The binder covered a surface of ribosome-binding factor A made of exposed β-strands, the loops beside them and flanking helices, where hydrophobic side chains lay among polar and charged ones.

Target sequence: MGIRQEKFAKQIQRDLGDLFQQNRQKWLGGEFVTISGVKATPDLGLAKIYISVINVTGRKTVMENLELFGKEIRMELAKKLRHEVRKVPELAFYEDDSLDYVSKMDKIFEELNKKQDPKEE

The starting design was a three-helix minibinder of 75 residues: QSEAAELLRRAMRLLQTFAAQVKSGAGRREIERTYREAERTLEQLRRAIEDPEEAERKERHLRRMLRDIRRAANQ

Folding the sequences together gives this model.
């Protein structure tokens, strides 16, 4: 069960990543995104797709376009998967902002630590 | 640590620069230079993160971003 979910999720991540490359202008508004993770439900009926958007200013556009084109995206994924799986899952897209939090926290810590750091030049 | 944080910020800035170059149709030499600098920075970041599991997760995530942009540059 868990191993099958992981293999399924990895297949979706690969195929959907390829589709995003081929449809970046239409589906993503020309923005660069990375699928940072996929989690499938045990019955393989839903795949949760985690999206990391490289430019923060493009996030709203990406997430809105993914909603607008969701059925087309699933249809294209179904074409890629039709010989590999019995059932194509519904797709749910979520924003992954984990790198934003790390960068924000590191900036705070760096400010606290800079008082002791000797300056070069 | 402080080195890892600085390298992470540099890596993110390089990825953003690389994306902008690809979007604007920058020359092949400029794109290759940024790609190589990003690769070096990711490698340095992996070494700077003390926790090996965190290092692997961060490098994998950032390297996937780098590859996704590079694929677009080759199209």
């Amino acid at each position: 069960m868990g191993i099958r979910q992981e293999k399924f999720a990895k297949q979706i991540q690969r195929d959907l990543g390829d589709l995003f490359q081929q449809n970046r202008q239409k589906w993503l508004g020309g923005e660069f995104v990375t699928i940072s993770g996929v989690k499938a439900t045990p019955d393989l009926g839903l795949a949760k797709i985690y999206i990391s958007v490289i430019n923060v200013t493009g996030r709203k556009t990406v997430m809105e376009n993914l909603e607008l084109f969701g059925k087309e995206i699933r249809m294209e994924l179904a074409k890629k998967l039709r010989h590999e799986v019995r059932k194509v899952p519904e797709l749910a897209f979520y924003e992954d902002d984990s790198l934003d939090y790390v960068s924000k926290m590191d900036k705070i810590f760096e400010e606290l630590n800079k008082k002791q750091d000797p300056k070069e030049e | 640590q402080s080195e890892a944080a600085e390298l992470l910020r540099r890596a993110m800035r390089l990825l953003q620069t690389f994306a902008a170059q690809v979007k604007s149709g920058a020359g092949r030499r400029e794109i290759e230079r940024t790609y190589r600098e990003a690769e070096r920075t990711l490698e340095q970041l992996r070494r700077a993160i003390e926790d090996p599991e965190e290092a692997e997760r961060k490098e994998r995530h950032l390297r996937r971003m780098l590859r996704d942009i590079r694929r677009a540059a080759n199209q």

Its first and third helices lay against the target's Phe32, Thr34, Ile54, Leu99 and Val102, with salt bridges to Asp18 and Glu31. Nothing was measured in a laboratory; the structures and the effects of mutation were all computed. Each mutant was made from, and compared with, the best design so far, called the parent.

The first mutation, Ala19→Asp, replaced a helix 1 methyl group that rested on the target's Phe32. This variant was predicted to be a far weaker binder than the parent. No reliable pose emerged, but a carboxylate would probably be costly to desolvate against an aromatic ring.

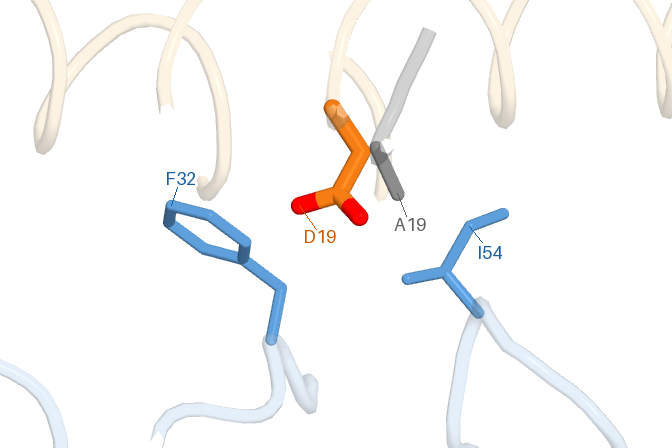
Ala19→Asp beside target Phe32 and Ile54, with the old side chain gray, the new one orange and target residues blue. These views use one predicted model apiece and draw its polar contacts as dashes; a bond that most other predictions lack is treated as absent in the text.

Arg64→His and Gln75→Tyr altered a helix 3 residue lying against the target's Thr34 and a terminal residue that grazed its Gln21. Once both were introduced, predicted binding became far weaker. The complex could not be modelled with confidence, leaving the cause and each mutation's share unknown.

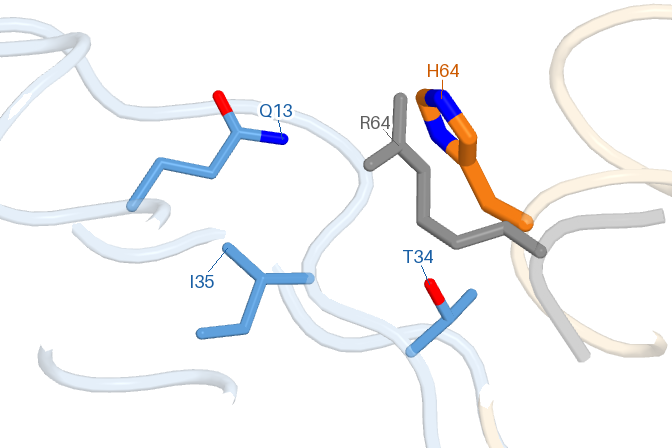
Arg64→His near target Gln13, Thr34 and Ile35.

Lys23→Arg changed a helix 1 residue that touched the target's Phe32 and formed a salt bridge with its Glu31. The mutant was expected to bind about as avidly as the parent, which was retained. Arginine preserved the bridge but lay near the target's like-charged Arg24, apparently offering no net advantage.

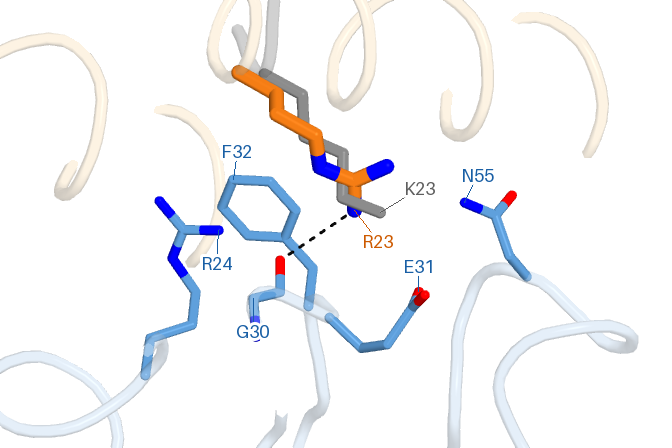
Lys23→Arg among target Arg24, Glu31 and Phe32.

His61→Leu, in helix 3, removed an imidazole that contacted the target's Ser36 and Leu99 and hydrogen-bonded to its Ser52. Against the parent, it likely won on binding, and it was carried forward. Leucine gave up the hydrogen bond but kept both packing partners, suggesting that a nonpolar fit beside Leu99 was worth more.

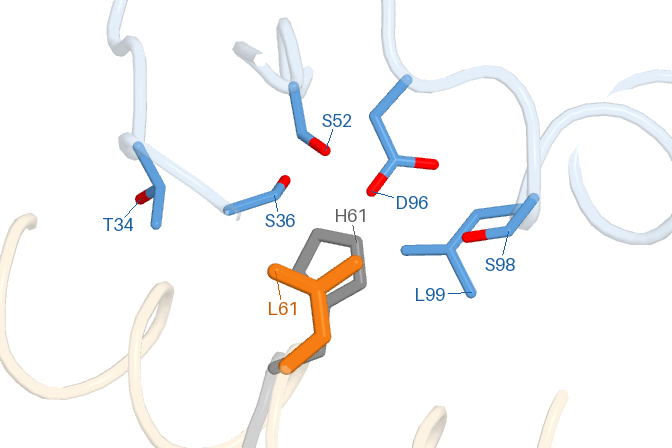
His61→Leu beside target Ser36, Ser52 and Leu99.

Arg64→Asp and Met65→Phe were paired in helix 3. Both original residues touched the target's Thr34, and the methionine also reached Ser52, Ile54 and Leu99. The variant was a weaker binder by prediction. Aspartate scarcely met Thr34, phenylalanine lay along the strands without reaching Leu99, and the binder's Asp68 lost its hydrogen bond to Thr34. Either charge reversal or added bulk could have disturbed the fit.

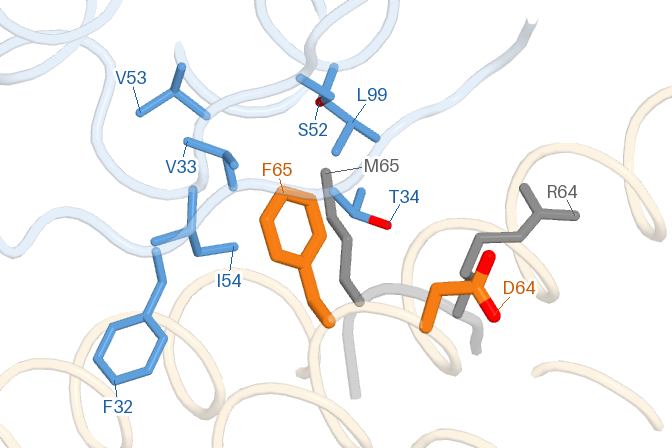
Met65→Phe and Arg64→Asp near target Thr34, Ser52, Ile54 and Leu99.

Lys23→Tyr replaced the lysine that paired with the target's Glu31 and leaned on its Phe32. With tyrosine in place, the modelled binding became far weaker. The ring lay against target Arg24 and Phe32, but the salt bridge was gone, as were contacts from binder Val22 to Phe32 and binder Arg71 to target Gln21. Since arginine had been tolerated, positive charge seemed important here.

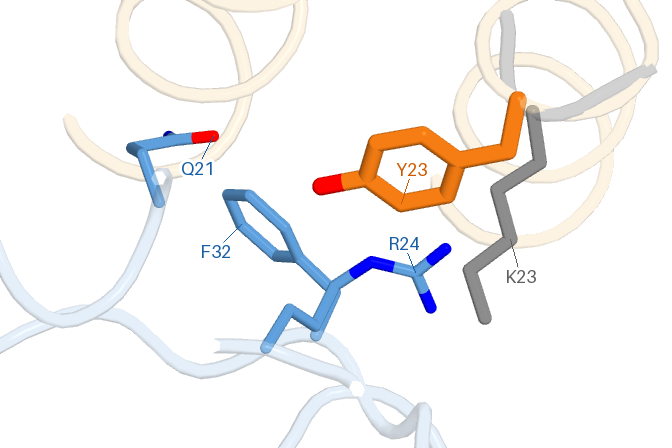
Lys23→Tyr near target Gln21, Arg24 and Phe32, with the old binder laid onto the new pose.

Ala19→Ser and Leu62→Met changed the alanine on the target's Phe32 and a helix 3 leucine that only brushed its Leu99. This mutant was expected to bind much as the parent did, and was not kept. Serine still met Phe32 and methionine settled against Leu99, while binder Gln16 lost a hydrogen bond to the backbone of target Ile54. Small gains and losses may have cancelled.

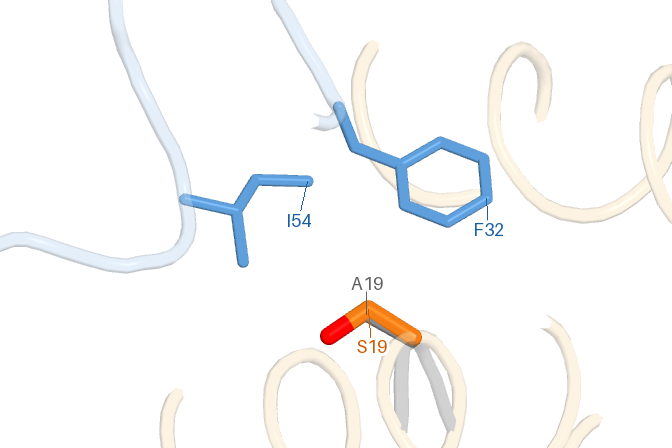
Ala19→Ser beside target Phe32 and Ile54.

Ala19→Leu put a larger hydrophobic group at the same contact with the target's Phe32. It likely lost to the parent on binding. Leucine reached the ring, but the binder's Val22 and Ile69 no longer did, as though one bulky residue had crowded out its neighbors.

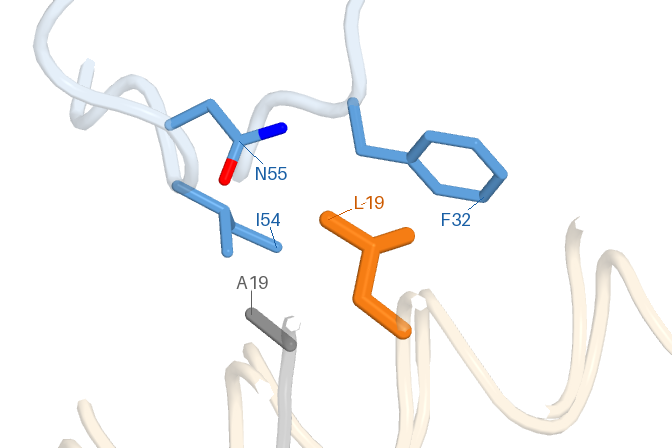
Ala19→Leu beside target Phe32, Ile54 and Asn55.

Leu8→Val shortened a helix 1 side chain resting on the target's Val102, and Tyr35→Lys changed a helix 2 residue with no lasting target contact. The resulting variant was predicted to be a far weaker binder. Valine still touched Val102 and lysine stayed off the target, so the contacts did not explain the loss.

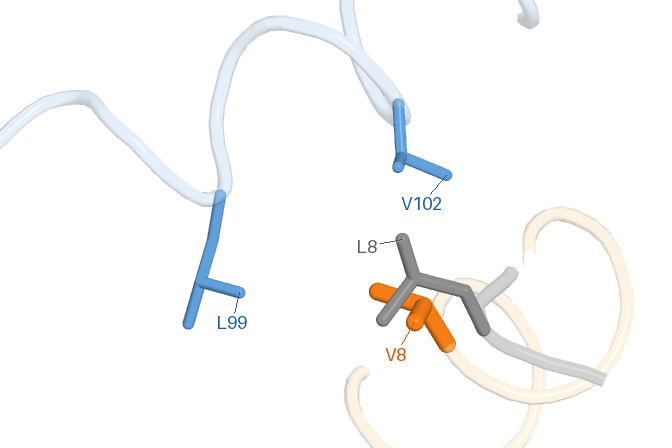
Leu8→Val near target Leu99 and Val102.

Lys58→Arg and Arg71→His both fell in helix 3, where the lysine skimmed the target's Ser98 and the original arginine met its Gln21 and paired with its Asp18. Once they were introduced, computed binding weakened. Binder Arg58 hydrogen-bonded to the Ser98 backbone, whereas His71 retained only the Gln21 contact. The missing salt bridge was one possible cause, but neither mutation was tested alone.

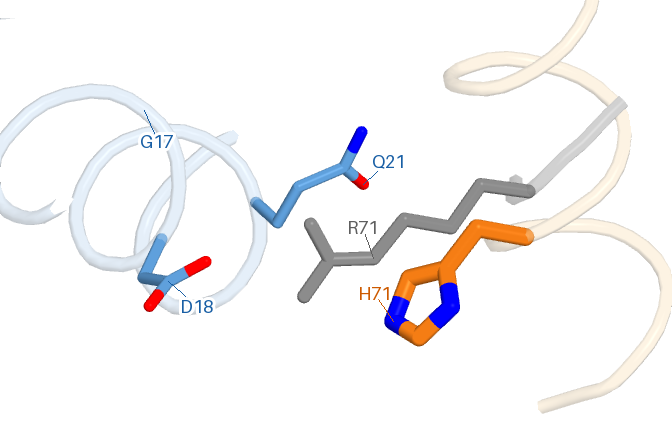
Arg71→His beside target Gly17, Asp18 and Gln21.

Met12→Leu and Asp68→Asn altered a helix 1 contact with the target's Leu99 and Val102, and a helix 3 residue hydrogen-bonded to its Gln21 and Thr34. The mutant was expected to bind less avidly than the parent. Leucine kept only Val102, and asparagine exchanged Thr34 for the backbone of target Val33. Among other shifts, binder Met65 also left Leu99, so poorer coverage of that residue may have contributed.

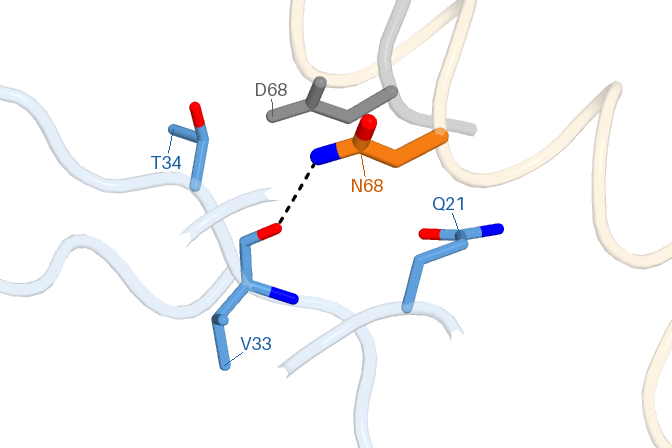
Asp68→Asn beside target Gln21, Val33 and Thr34.

Leu61→Lys placed a charge where leucine lay against the target's Ser36 and Leu99. Against the parent, it likely lost on binding. Yet lysine still touched Leu99 and added a salt bridge to target Asp96 and a hydrogen bond to Ser98. As with histidine, the polar bonds probably failed to repay the cost of shedding water.

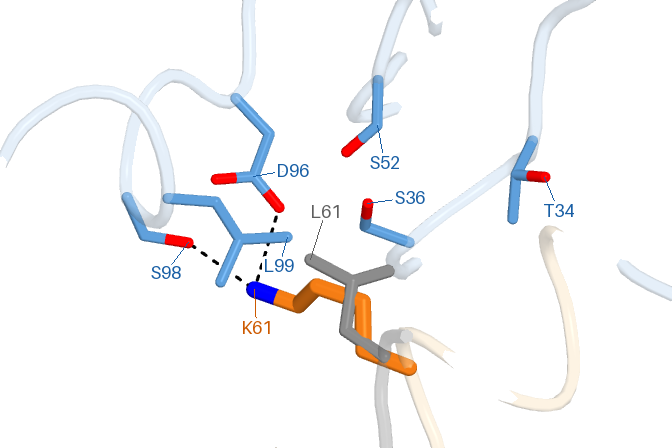
Leu61→Lys among target Ser36, Asp96, Ser98 and Leu99.

Ala72→Ser added a hydroxyl to a residue near the end of helix 3 that touched the target's Phe32. The variant was predicted to be about as effective a binder, and the parent stayed. Serine held the contact, presumably being small enough to fit, although binder Arg9 parted from target Val102.

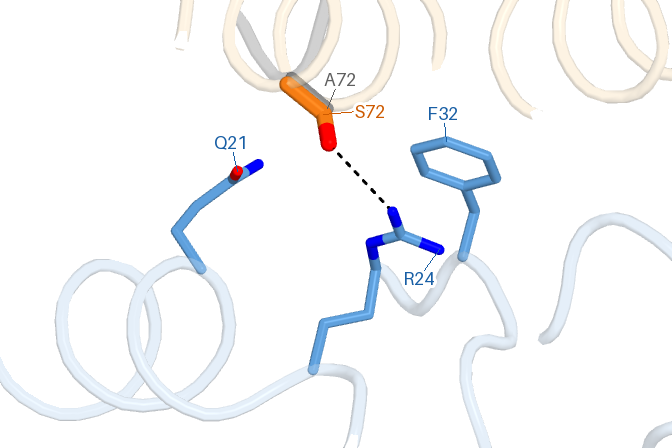
Ala72→Ser near target Gln21, Arg24 and Phe32.

Arg9→Met and Ala19→Tyr changed helix 1 residues that met the target's Val102 and Phe32, respectively. With both present, the design became a far weaker binder in the prediction. It had no dependable pose. Crowding by tyrosine would agree with the leucine result at position 19, though an effect of methionine could not be excluded.

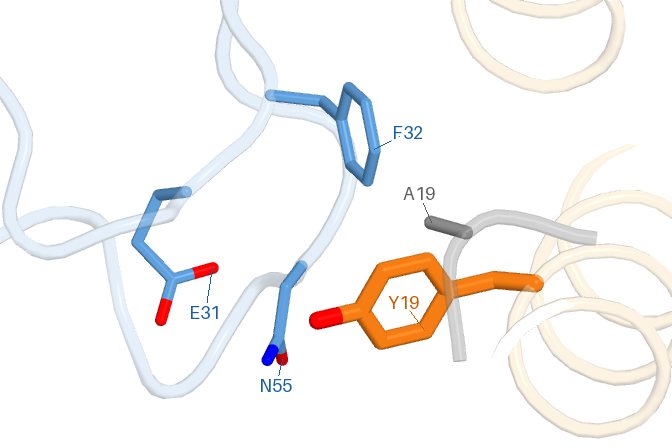
Ala19→Tyr near target Glu31, Phe32 and Asn55.

Met12→Arg replaced the methionine lying across the target's Leu99 and Val102. The mutant was expected to bind more avidly, and it became the parent. Arginine lay along Leu99, hydrogen-bonded to its backbone and formed a salt bridge with target Asp100, which apparently outweighed the nearness of target Arg59. The binder's Ala4 and Ile49 also reached Val102 as its Arg9 withdrew, and its Leu8 met target Tyr101.

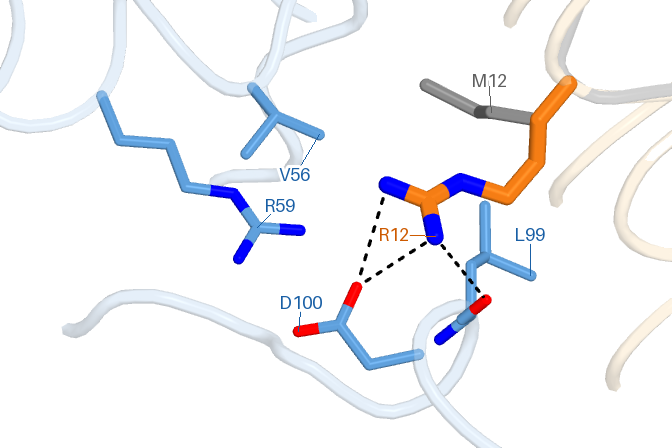
Met12→Arg near target Arg59, Leu99 and Asp100, with the old binder laid onto the new pose.

Arg71→Lys conserved the charge of the residue that touched the target's Gln21 and bridged to its Asp18. It likely tied with the parent on binding and was not adopted. Lysine kept only Gln21, while new contacts arose elsewhere, including a hydrogen bond from binder Lys23 to the backbone of target Gly30. The bridge thus seemed dispensable, or at least replaceable.

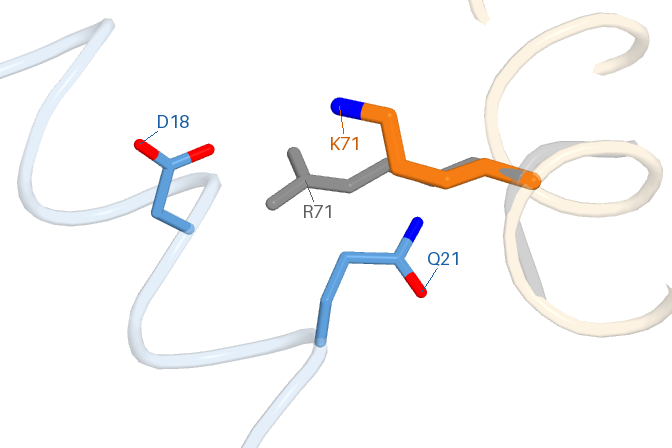
Arg71→Lys beside target Asp18 and Gln21.

Arg64→Ala cut back the long side chain lying on the target's Thr34. This variant was computed to be a roughly equal binder, leaving the parent unchanged. Alanine hardly reached Thr34, while binder Gln16 and Met65 gained contacts with target Ile54 and Ser52, respectively. Simple loss of this arginine therefore seemed unlikely to explain the earlier double mutants.

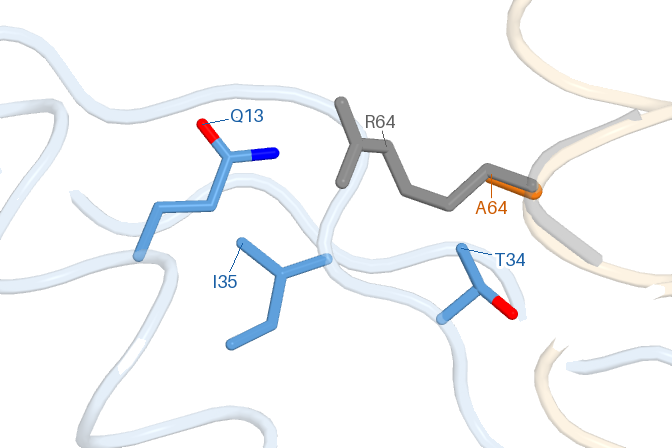
Arg64→Ala near target Gln13, Thr34 and Ile35.

Ile31→Leu changed a helix 2 residue without stable target contact, and Met65→Gln replaced the methionine touching the target's Thr34, Ile54 and Leu99. Together they made the design a tighter predicted binder, and both were carried forward. Glutamine kept Thr34 and Ile54 and hydrogen-bonded to target Ser52, while binder Gln16 settled against target Ile54 and Asn55. A slender amide plausibly suited this partly polar surface, although leucine, still off the target, may have helped through the binder's fold.

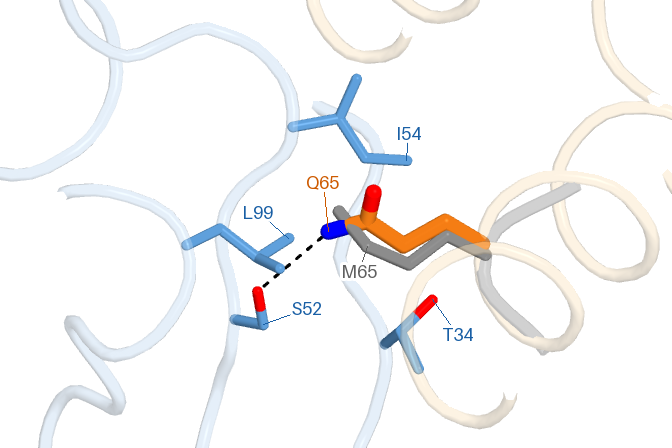
Met65→Gln among target Thr34, Ser52, Ile54 and Leu99.

Ala4→Leu and Leu62→Glu altered residues that now rested on the target's Val102 and Leu99, respectively. The mutant was expected to bind far less avidly than the parent. No trustworthy pose was obtained; extra bulk at Val102, or a carboxylate against Leu99 in an acidic stretch of the target, could have been responsible.

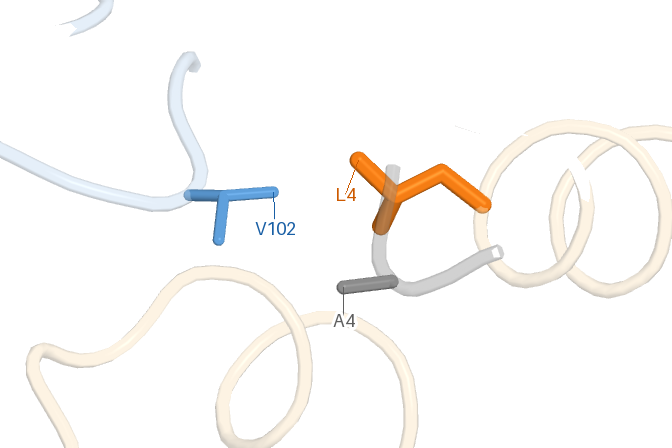
Ala4→Leu beside target Val102, with the variant laid onto the earlier design's pose.

The best design overall carried Met12→Arg, Ile31→Leu, His61→Leu and Met65→Gln. It was predicted to bind far better than the starting design, with a confidently modelled interface.

Final sequence: QSEAAELLRRARRLLQTFAAQVKSGAGRRELERTYREAERTLEQLRRAIEDPEEAERKERLLRRQLRDIRRAANQ

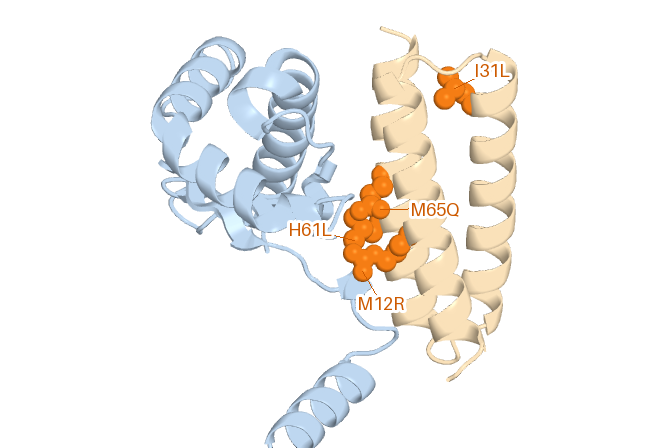
The whole final complex, with the target pale blue, the binder pale orange and side chains that differ from the start as orange spheres.

The predictions favored a binder that enclosed two hydrophobic patches on the target. Around target Phe32 and Ile54 lay the binder's Gln16, Ala19, Val22, Ile69 and Ala72. Position 19 called for a small, uncharged side chain, position 72 accepted alanine or serine, and position 23 did best with lysine or arginine facing target Glu31. Around target Leu99 and Val102 lay the binder's nonpolar Ala4, Leu8, Ile49, Leu61 and Leu62, with leucine preferred over histidine or lysine at 61.

The favored polar residues met specific partners beside these patches: binder Arg12 engaged target Asp100 and the Leu99 backbone, and, on the less direct evidence of double mutants, binder Gln65 and Asp68 suited target Ser52 and Thr34. The binder's Arg64 could give way to alanine and its Arg71 to lysine. The predictions argued against bulk or negative charge at position 19, loss of the positive charge at 23, and trading the nonpolar side chain at 61 for extra polar bonds.